Scientist: A tryptophan leads into a loop of small, mostly polar residues at this site on the BRCT domain of human microcephalin. The binder is an antibody Fv.

The target sequence is: MAAPILKDVVAYVEVWSSNGTENYSKTFTTQLVDMGAKVSKTFNKQVTHVIFKDGYQSTWDKAQKRGVKLVSVLWVEKCRTAGAHIDESLFPA

The starting design is: VH: QVQLQESGAGLVKPSETLSLTCGVAGGSVGDDDWSWIRQPPGKGLEWIGEIFAIGITNYNPSLKSRVTISVDTSKSQFSLKLSSVTAADTAVYYCARFGSGRRPRKSFAYWGQGTLVTVSS VL: DIQMTQSPSILSASVGDRVTITCRASQSIGSYLAWYQQKPGKAPTLVIYDATKLHSGVPSRFSGTESGTEFTLTISSLQPDDFATYYCQQQYSNSYTFGQGTKLEIK

Computed backbone of the complex, before any changes:
């Protein structure tokens, strides 16, 4: 098994289709867990990363206020393909 | 600020596969939902399907068995393949991105200029 | 599959007229409806999103309404640039169905 490249990540995943009717958060949850991240079902104080696409404005505002890293789904894919923890600032939400 | 441009063969023989590519400038093809739409000459608009990220696809049920949409993030492109075409598939084909979902919606819709594909024996 | 029925199919009007185009959904779609304008040989352009919200840069004479499954696009004082074909599109389901279109012609 490869090293858990995201072992220090506690993620909250809010990823929706553009029309808001399909929830894709489970797909990215599985990928994050496979890379060693913890995925929280709630946006609590332990969350270090929010994986965000077309989610709620309240989630966005809370993450900005707390200084939590708001990252795109592309960050998850880039970490997976590189087998490494990629700099979050390269893939902002 | 996002710019979309369709490319591909404008003539396809019956029973063959229609293949188009949409180049994306000013956006990230791997982060967003991308759609294909078509319009037969003199007729209305028909949504073909969409792709999100690494192969999450939704297709028009009437076309689903013949449609494949894919993304190439290294080339900033997404593509349409429509198999087993007939004259009924003659249309102007558009690539597009529609507005966003649950965040207060950003009012945007980006469409390519469209490309005519004719299916002719 | 959600069907979108537009009426009328053709609307003849004069500059200065108030015109209304109607779109009905076959089931509840919430406010997930867009209106597009299309001129010949051009791609459609967004007019209204979320049933009632005016897209940036669209003249204020355009407005949208929603009542149950009935949606309208209204142009309060028709201008020469407004003669075009108009489409509604439901964005509630992942089939993204368009109405069949309304051609707005000069009388």
């Amino acid at each position: 098994m490869a090293a858990p490249i995201l072992k220090d990540v506690v993620a909250y995943v809010e990823v929706w289709s553009s029309n808001g009717t399909e929830n894709y958060s489970k797909t990215f949850t599985t990928q994050l867990v496979d890379m060693g991240a913890k995925v929280s079902k709630t946006f609590n104080k332990q969350v270090t990363h929010v994986i965000f696409k077309d989610g709620y404005q309240s989630t966005w505002d809370k993450a900005q206020k707390r200084g939590v890293k708001l990252v795109s789904v592309l960050w998850v894919e880039k970490c997976r393909t590189a087998g490494a923890h990629i700099d979050e600032s390269l893939f902002p939400a | 600020q996002v710019q979309l441009q369709e490319s591909g063969a404008g003539l396809v023989k019956p029973s063959e596969t229609l293949s188009l590519t949409c180049g994306v400038a000013g956006g990230s093809v791997g982060d967003d939902d991308w759609s294909w739409i078509r319009q037969p000459p003199g007729k209305g608009l028909e949504w073909i399907g969409e792709i999100f990220a690494i192969g999450i696809t939704n297709y028009n049920p009437s076309l689903k068995s013949r449609v494949t949409i894919s993304v190439d993030t290294s080339k900033s492109q997404f593509s349409l393949k429509l198999s087993s075409v007939t004259a009924a598939d003659t249309a102007v084909y558009y690539c597009a991105r529609f507005g966003s979902g649950r965040r207060p919606r950003k009012s945007f819709a980006y469409w390519g200029q469209g490309t005519l594909v004719t299916v002719s024996s | 599959d959600i069907q979108m029925t537009q009426s009328p199919s053709i609307l003849s009007a004069s500059v200065g007229d108030r015109v209304t185009i109607t779109c009905r959904a076959s089931q509840s779609i919430g406010s997930y409806l867009a209106w597009y304008q299309q001129k010949p040989g051009k791609a459609p352009t967004l007019v209204i999103y979320d049933a009632t919200k005016l897209h940036s840069g669209v003249p204020s004479r355009f407005s949208g309404t929603e009542s149950g499954t009935e949606f309208t696009l209204t142009i309060s004082s028709l201008q020469p640039d407004d003669f075009a074909t108009y489409y509604c599109q439901q964005q509630y389901s992942n089939s993204y169905t368009f109405g069949q279109g309304t051609k707005l012609e000069i009388k």

Colleague: The structures are computed rather than measured, as is every verdict on whether binding rises, falls or holds. Numbering runs sequentially along each chain. HC and LC mark the binder's heavy and light chains, and residues without either label are the target's. The best design so far is the reference.

Scientist: HC Ala53, in CDR-H2, grazes Phe28 and Val73. Imagine a design that differs from the start only by HC Ala53 to Val. How would its affinity compare?

Colleague: It is predicted to be higher, so this becomes the reference. The valine lightly touches Val73 and Leu74. A larger nonpolar side chain may suit that hydrophobic helical surface, though such faint contacts are only a partial explanation.

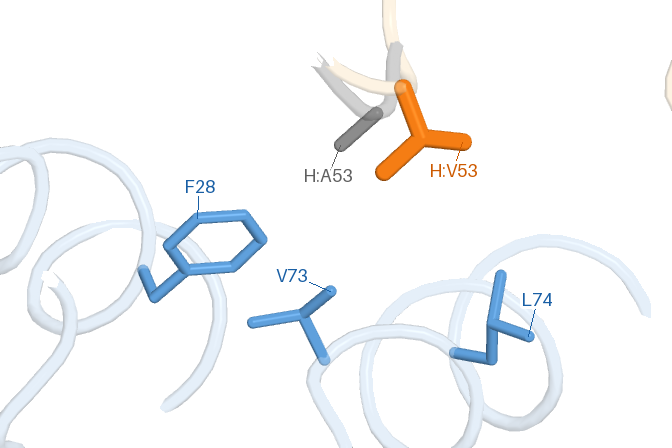
HC Ala53 to Val beside Phe28, Val73 and Leu74, with the old side chain gray, the new one orange and target residues blue. Here and below, any dashes link polar atoms that lie close in one sampled model; the description keeps to bonds found in a majority of the models.

Scientist: HC Arg103, in CDR-H3, lies against Trp16, Asp54, Gly55 and Tyr56, and hydrogen-bonds to Tyr56 and the Gly20 backbone. Does binding survive HC Arg103 to Thr intact?

Colleague: No, predicted binding weakens, and the arginine stays. The threonine cannot be placed reliably. It is probably too short to span both target loops, and it brings no positive charge to complement Asp54.

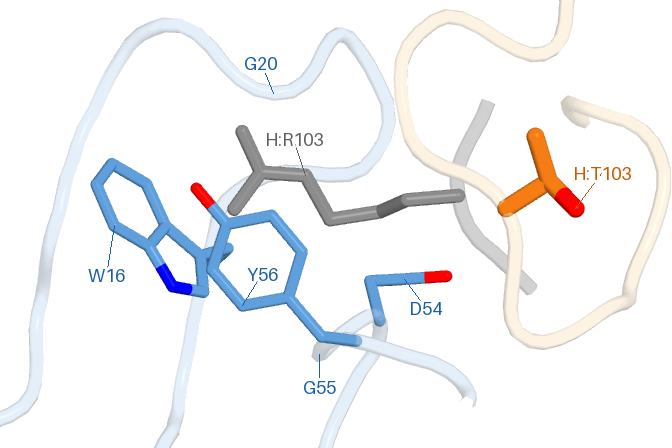
HC Arg103 to Thr, with Trp16, Gly20, Asp54, Gly55 and Tyr56.

Scientist: LC Thr52, in CDR-L2, has no lasting contact with the target. Is the binder improved by LC Thr52 to Ser?

Colleague: It appears not; predicted binding is about the same, so the reference stands. Serine does not engage the target either. Some contacts rearrange elsewhere, with HC Asp33 resting against Ser17 instead of Ser18, to no clear net effect.

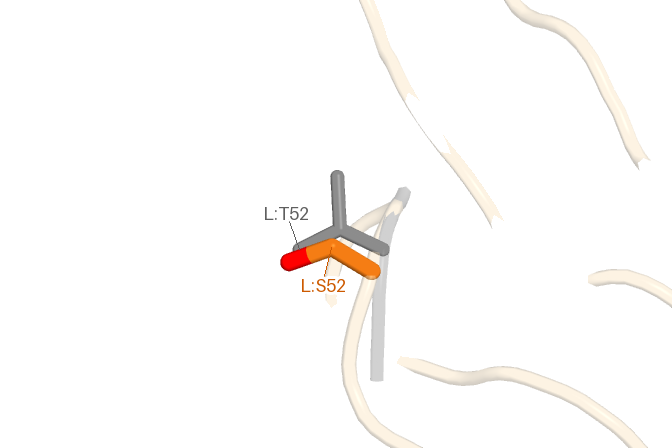
LC Thr52 to Ser, with no target residue near enough to draw.

Scientist: LC Tyr32, in CDR-L1, rests against Thr21. Does LC Tyr32 to His disrupt association with the target?

Colleague: No, association is predicted to improve, and the histidine joins HC Val53 in the reference. It only brushes Asn19 and Thr21. A smaller polar ring might fit more comfortably beside this loop, but the contacts alone do not explain the gain.

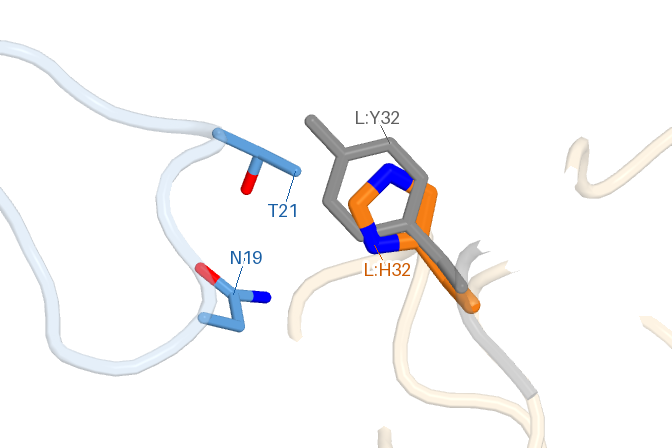
LC Tyr32 to His, beside Asn19 and Thr21.

Scientist: LC Tyr96, in CDR-L3, sits against Asn19 and hydrogen-bonds to it. If the only mutation is LC Tyr96 to Ser, how does affinity compare?

Colleague: Computed affinity is lower than the reference's, so the tyrosine is kept. Serine makes no stable contact, and the binder shifts on the target. HC Glu50 picks up a hydrogen bond to Asn19, but HC Phe98 loses its packing against Ser18 and Asn19. The tyrosine likely supports this loop, with its ring supplying both a surface and the reach for its hydroxyl.

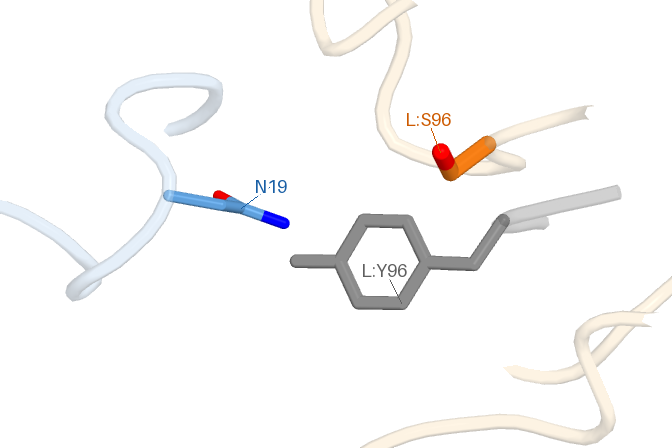
LC Tyr96 to Ser, beside Asn19.

Scientist: HC Asp32, in CDR-H1, sits near Asp54, another negative charge. Does binding hold up after HC Asp32 to Tyr?

Colleague: Yes, it is predicted to be roughly unchanged, and the reference keeps aspartate. The tyrosine just reaches Lys53. Removing a repulsion might be expected to help, but it also removes a negative charge near that lysine, and the effects may cancel.

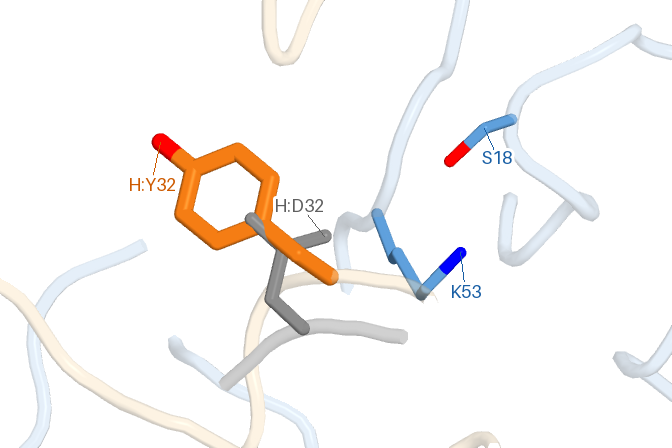
HC Asp32 to Tyr, with Ser18 and Lys53.

Scientist: HC Arg103 still covers Trp16, Asp54, Gly55 and Tyr56. It hydrogen-bonds to the Gly20 backbone, and its own backbone pairs with that of Gly55. Is the binder improved by HC Arg103 to Tyr?

Colleague: It appears not; modelled binding worsens, and the mutation is dropped. Tyrosine keeps the backbone bond to Gly55 and leans on Tyr56, but gives up the other contacts. Bulk alone seems a poor substitute for arginine's flexible reach and charged, hydrogen-bonding tip.

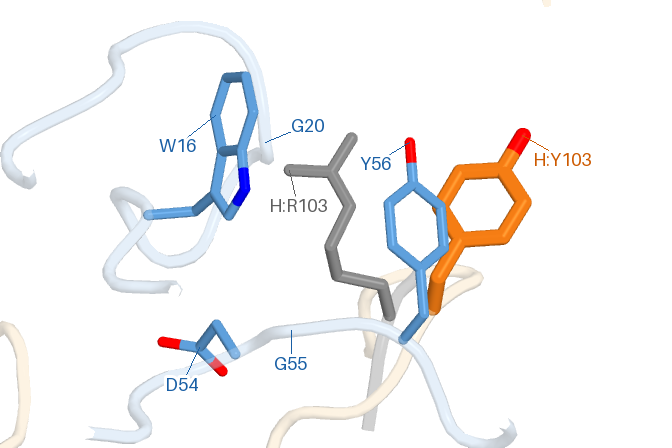
HC Arg103 to Tyr, with Trp16, Gly20, Asp54, Gly55 and Tyr56.

Scientist: LC His32 makes only glancing contact with Asn19 and Thr21. Does LC His32 to Thr disrupt association?

Colleague: Yes, predicted association is weaker, so histidine remains. Threonine has no persistent contact with the target. Perhaps histidine is a useful intermediate size, reaching a loop that threonine misses while needing less room than tyrosine.

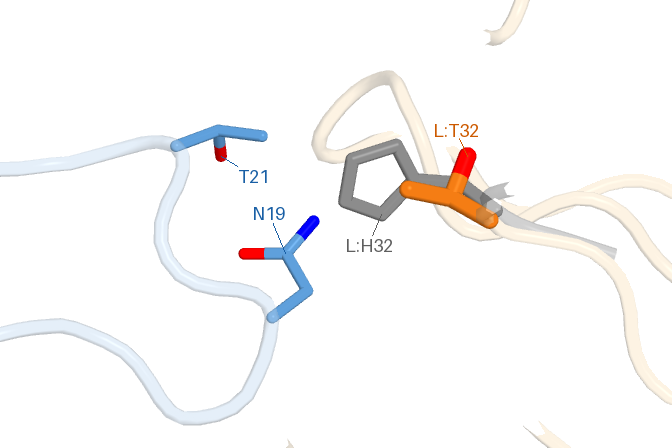
LC His32 to Thr, with Asn19 and Thr21.

Scientist: LC His55, in CDR-L2, does not consistently touch the target. Imagine the reference with just LC His55 to Gln. What happens to affinity?

Colleague: It is expected to be comparable, and the mutation is not carried forward. Glutamine also stays off the target, which is probably why the exchange matters little.

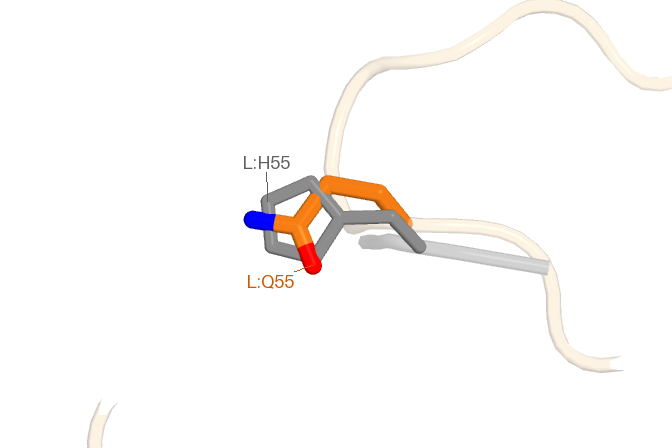
LC His55 to Gln, with no target residue close enough to show.

Scientist: HC Arg103 bridges the loop carrying Trp16 and Gly20 and the stretch from Asp54 to Tyr56. Does binding survive HC Arg103 to Gly intact?

Colleague: No, it is predicted to weaken greatly, and arginine is retained. The glycine has no dependable modelled position. It removes the side chain altogether and may also loosen CDR-H3, which would explain a larger loss than with threonine or tyrosine.

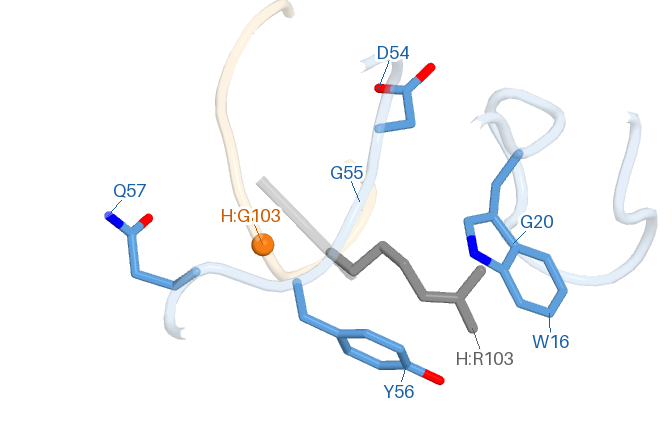
HC Arg103 to Gly, with Trp16, Gly20 and Asp54 through Gln57.

Scientist: LC Asn94, in CDR-L3, skims Asn19, Thr21 and Glu22. Does LC Asn94 to Gln make a better binder?

Colleague: Apparently not; computed binding is much the same, and so the reference is unchanged. The longer side chain settles against Glu22, but contacts are both gained and lost elsewhere. A neutral amide against that acid seems to add little.

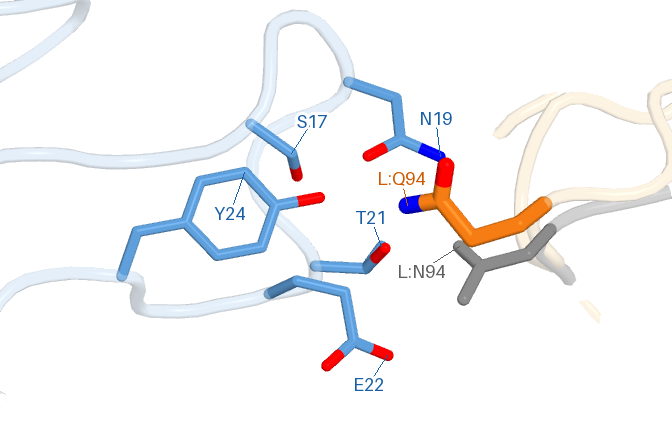
LC Asn94 to Gln, with Ser17, Asn19, Thr21, Glu22 and Tyr24.

Scientist: HC Phe52, in CDR-H2, nestles against Ser17, Tyr24 and Lys53. Does HC Phe52 to Arg disrupt association?

Colleague: No, the prediction is stronger association, and this design becomes the reference. Arginine keeps contact with Tyr24 and adds a salt bridge to Glu22. Nearby, HC Asp32 gains a salt bridge to Lys53. The likely advantage is that arginine can lie against an aromatic ring while also pairing with an acid.

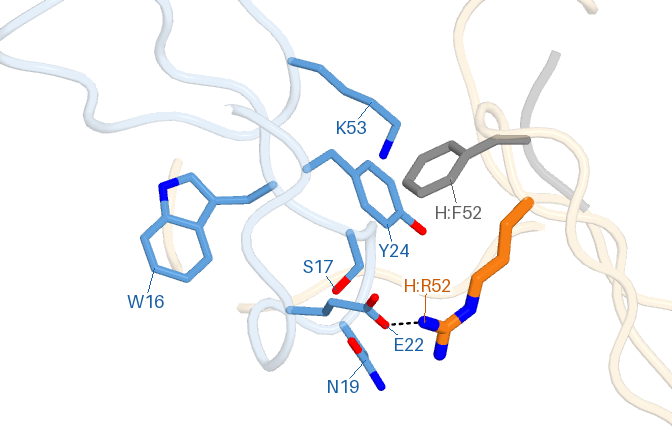
HC Phe52 to Arg, with Trp16, Ser17, Asn19, Glu22, Tyr24 and Lys53.

Scientist: With HC Arg52 paired to Glu22 and resting on Tyr24, how would affinity compare after HC Arg52 to Ile?

Colleague: It is predicted to be far lower, so arginine stays. Isoleucine contacts Tyr24 and Lys53, but the binder shifts, losing both the Glu22 salt bridge and the one from HC Asp32 to Lys53. Phenylalanine and isoleucine both touch Tyr24 and both trail arginine, which suggests that the charge pairing makes the difference.

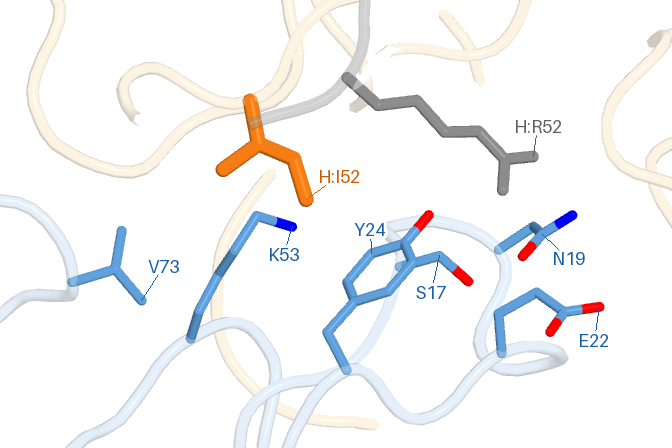
HC Arg52 to Ile, with Ser17, Asn19, Glu22, Tyr24, Lys53 and Val73.

Scientist: HC Arg105, in CDR-H3, only grazes Gln57. Does binding come through HC Arg105 to Leu intact?

Colleague: Yes, predicted binding is about level, and the reference stays as it is. Leucine finds no regular partner on the target. This position seems peripheral, so losing its charge costs little.

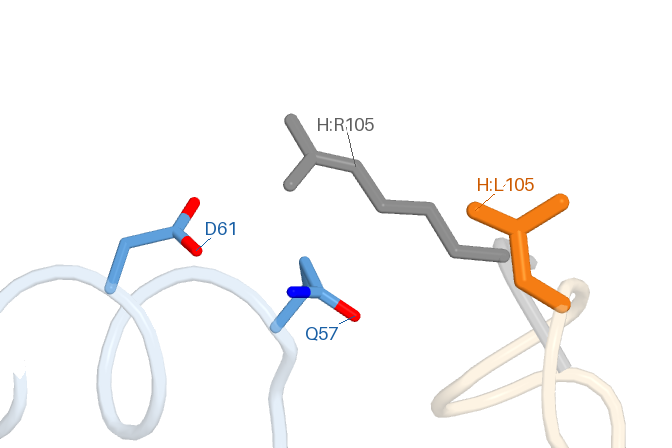
HC Arg105 to Leu, with Gln57 and Asp61.

Scientist: Which design is best overall?

Colleague: The one combining HC Ala53 to Val, LC Tyr32 to His and HC Phe52 to Arg. It is predicted to bind far better than the start, with moderate confidence in the modelled interface.

Its sequence is: VH: QVQLQESGAGLVKPSETLSLTCGVAGGSVGDDDWSWIRQPPGKGLEWIGEIRVIGITNYNPSLKSRVTISVDTSKSQFSLKLSSVTAADTAVYYCARFGSGRRPRKSFAYWGQGTLVTVSS VL: DIQMTQSPSILSASVGDRVTITCRASQSIGSHLAWYQQKPGKAPTLVIYDATKLHSGVPSRFSGTESGTEFTLTISSLQPDDFATYYCQQQYSNSYTFGQGTKLEIK

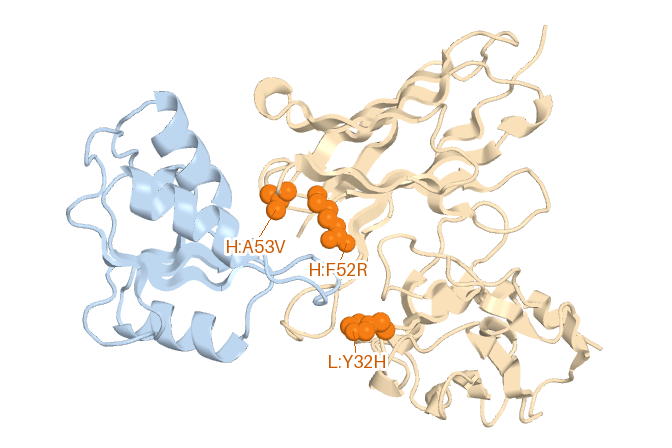
The whole final complex, with the target pale blue, the binder pale orange and the side chains that differ from the start as orange spheres.

Scientist: What does this target want from a binder?

Colleague: The predictions favor arginine where acidic and aromatic target residues lie together. HC Arg52 serves Glu22 and Tyr24, and a CDR-H3 arginine covers Trp16 and Asp54 through Tyr56. HC Arg103 holds that patch when its replacements are tried, but in the final model HC Arg102 takes it and HC Arg103 lies against the target's Phe52 and Trp60, so the exact arrangement is uncertain.

Along Asn19 and Thr21, they favor polar rings: LC Tyr96 and the compact LC His32. Valine is preferred to alanine at HC position 53, where it ends up against Tyr24 and Lys53. HC Asp31 and HC Asp33 add hydrogen bonds in the final model, though no mutation tests them.

The changes to avoid are replacing HC Arg52 or HC Arg103 with uncharged residues, and cutting those two LC rings down to short hydroxyl side chains. The mutations tried at HC positions 32 and 105 and LC positions 52, 55 and 94 leave predicted binding about where it is.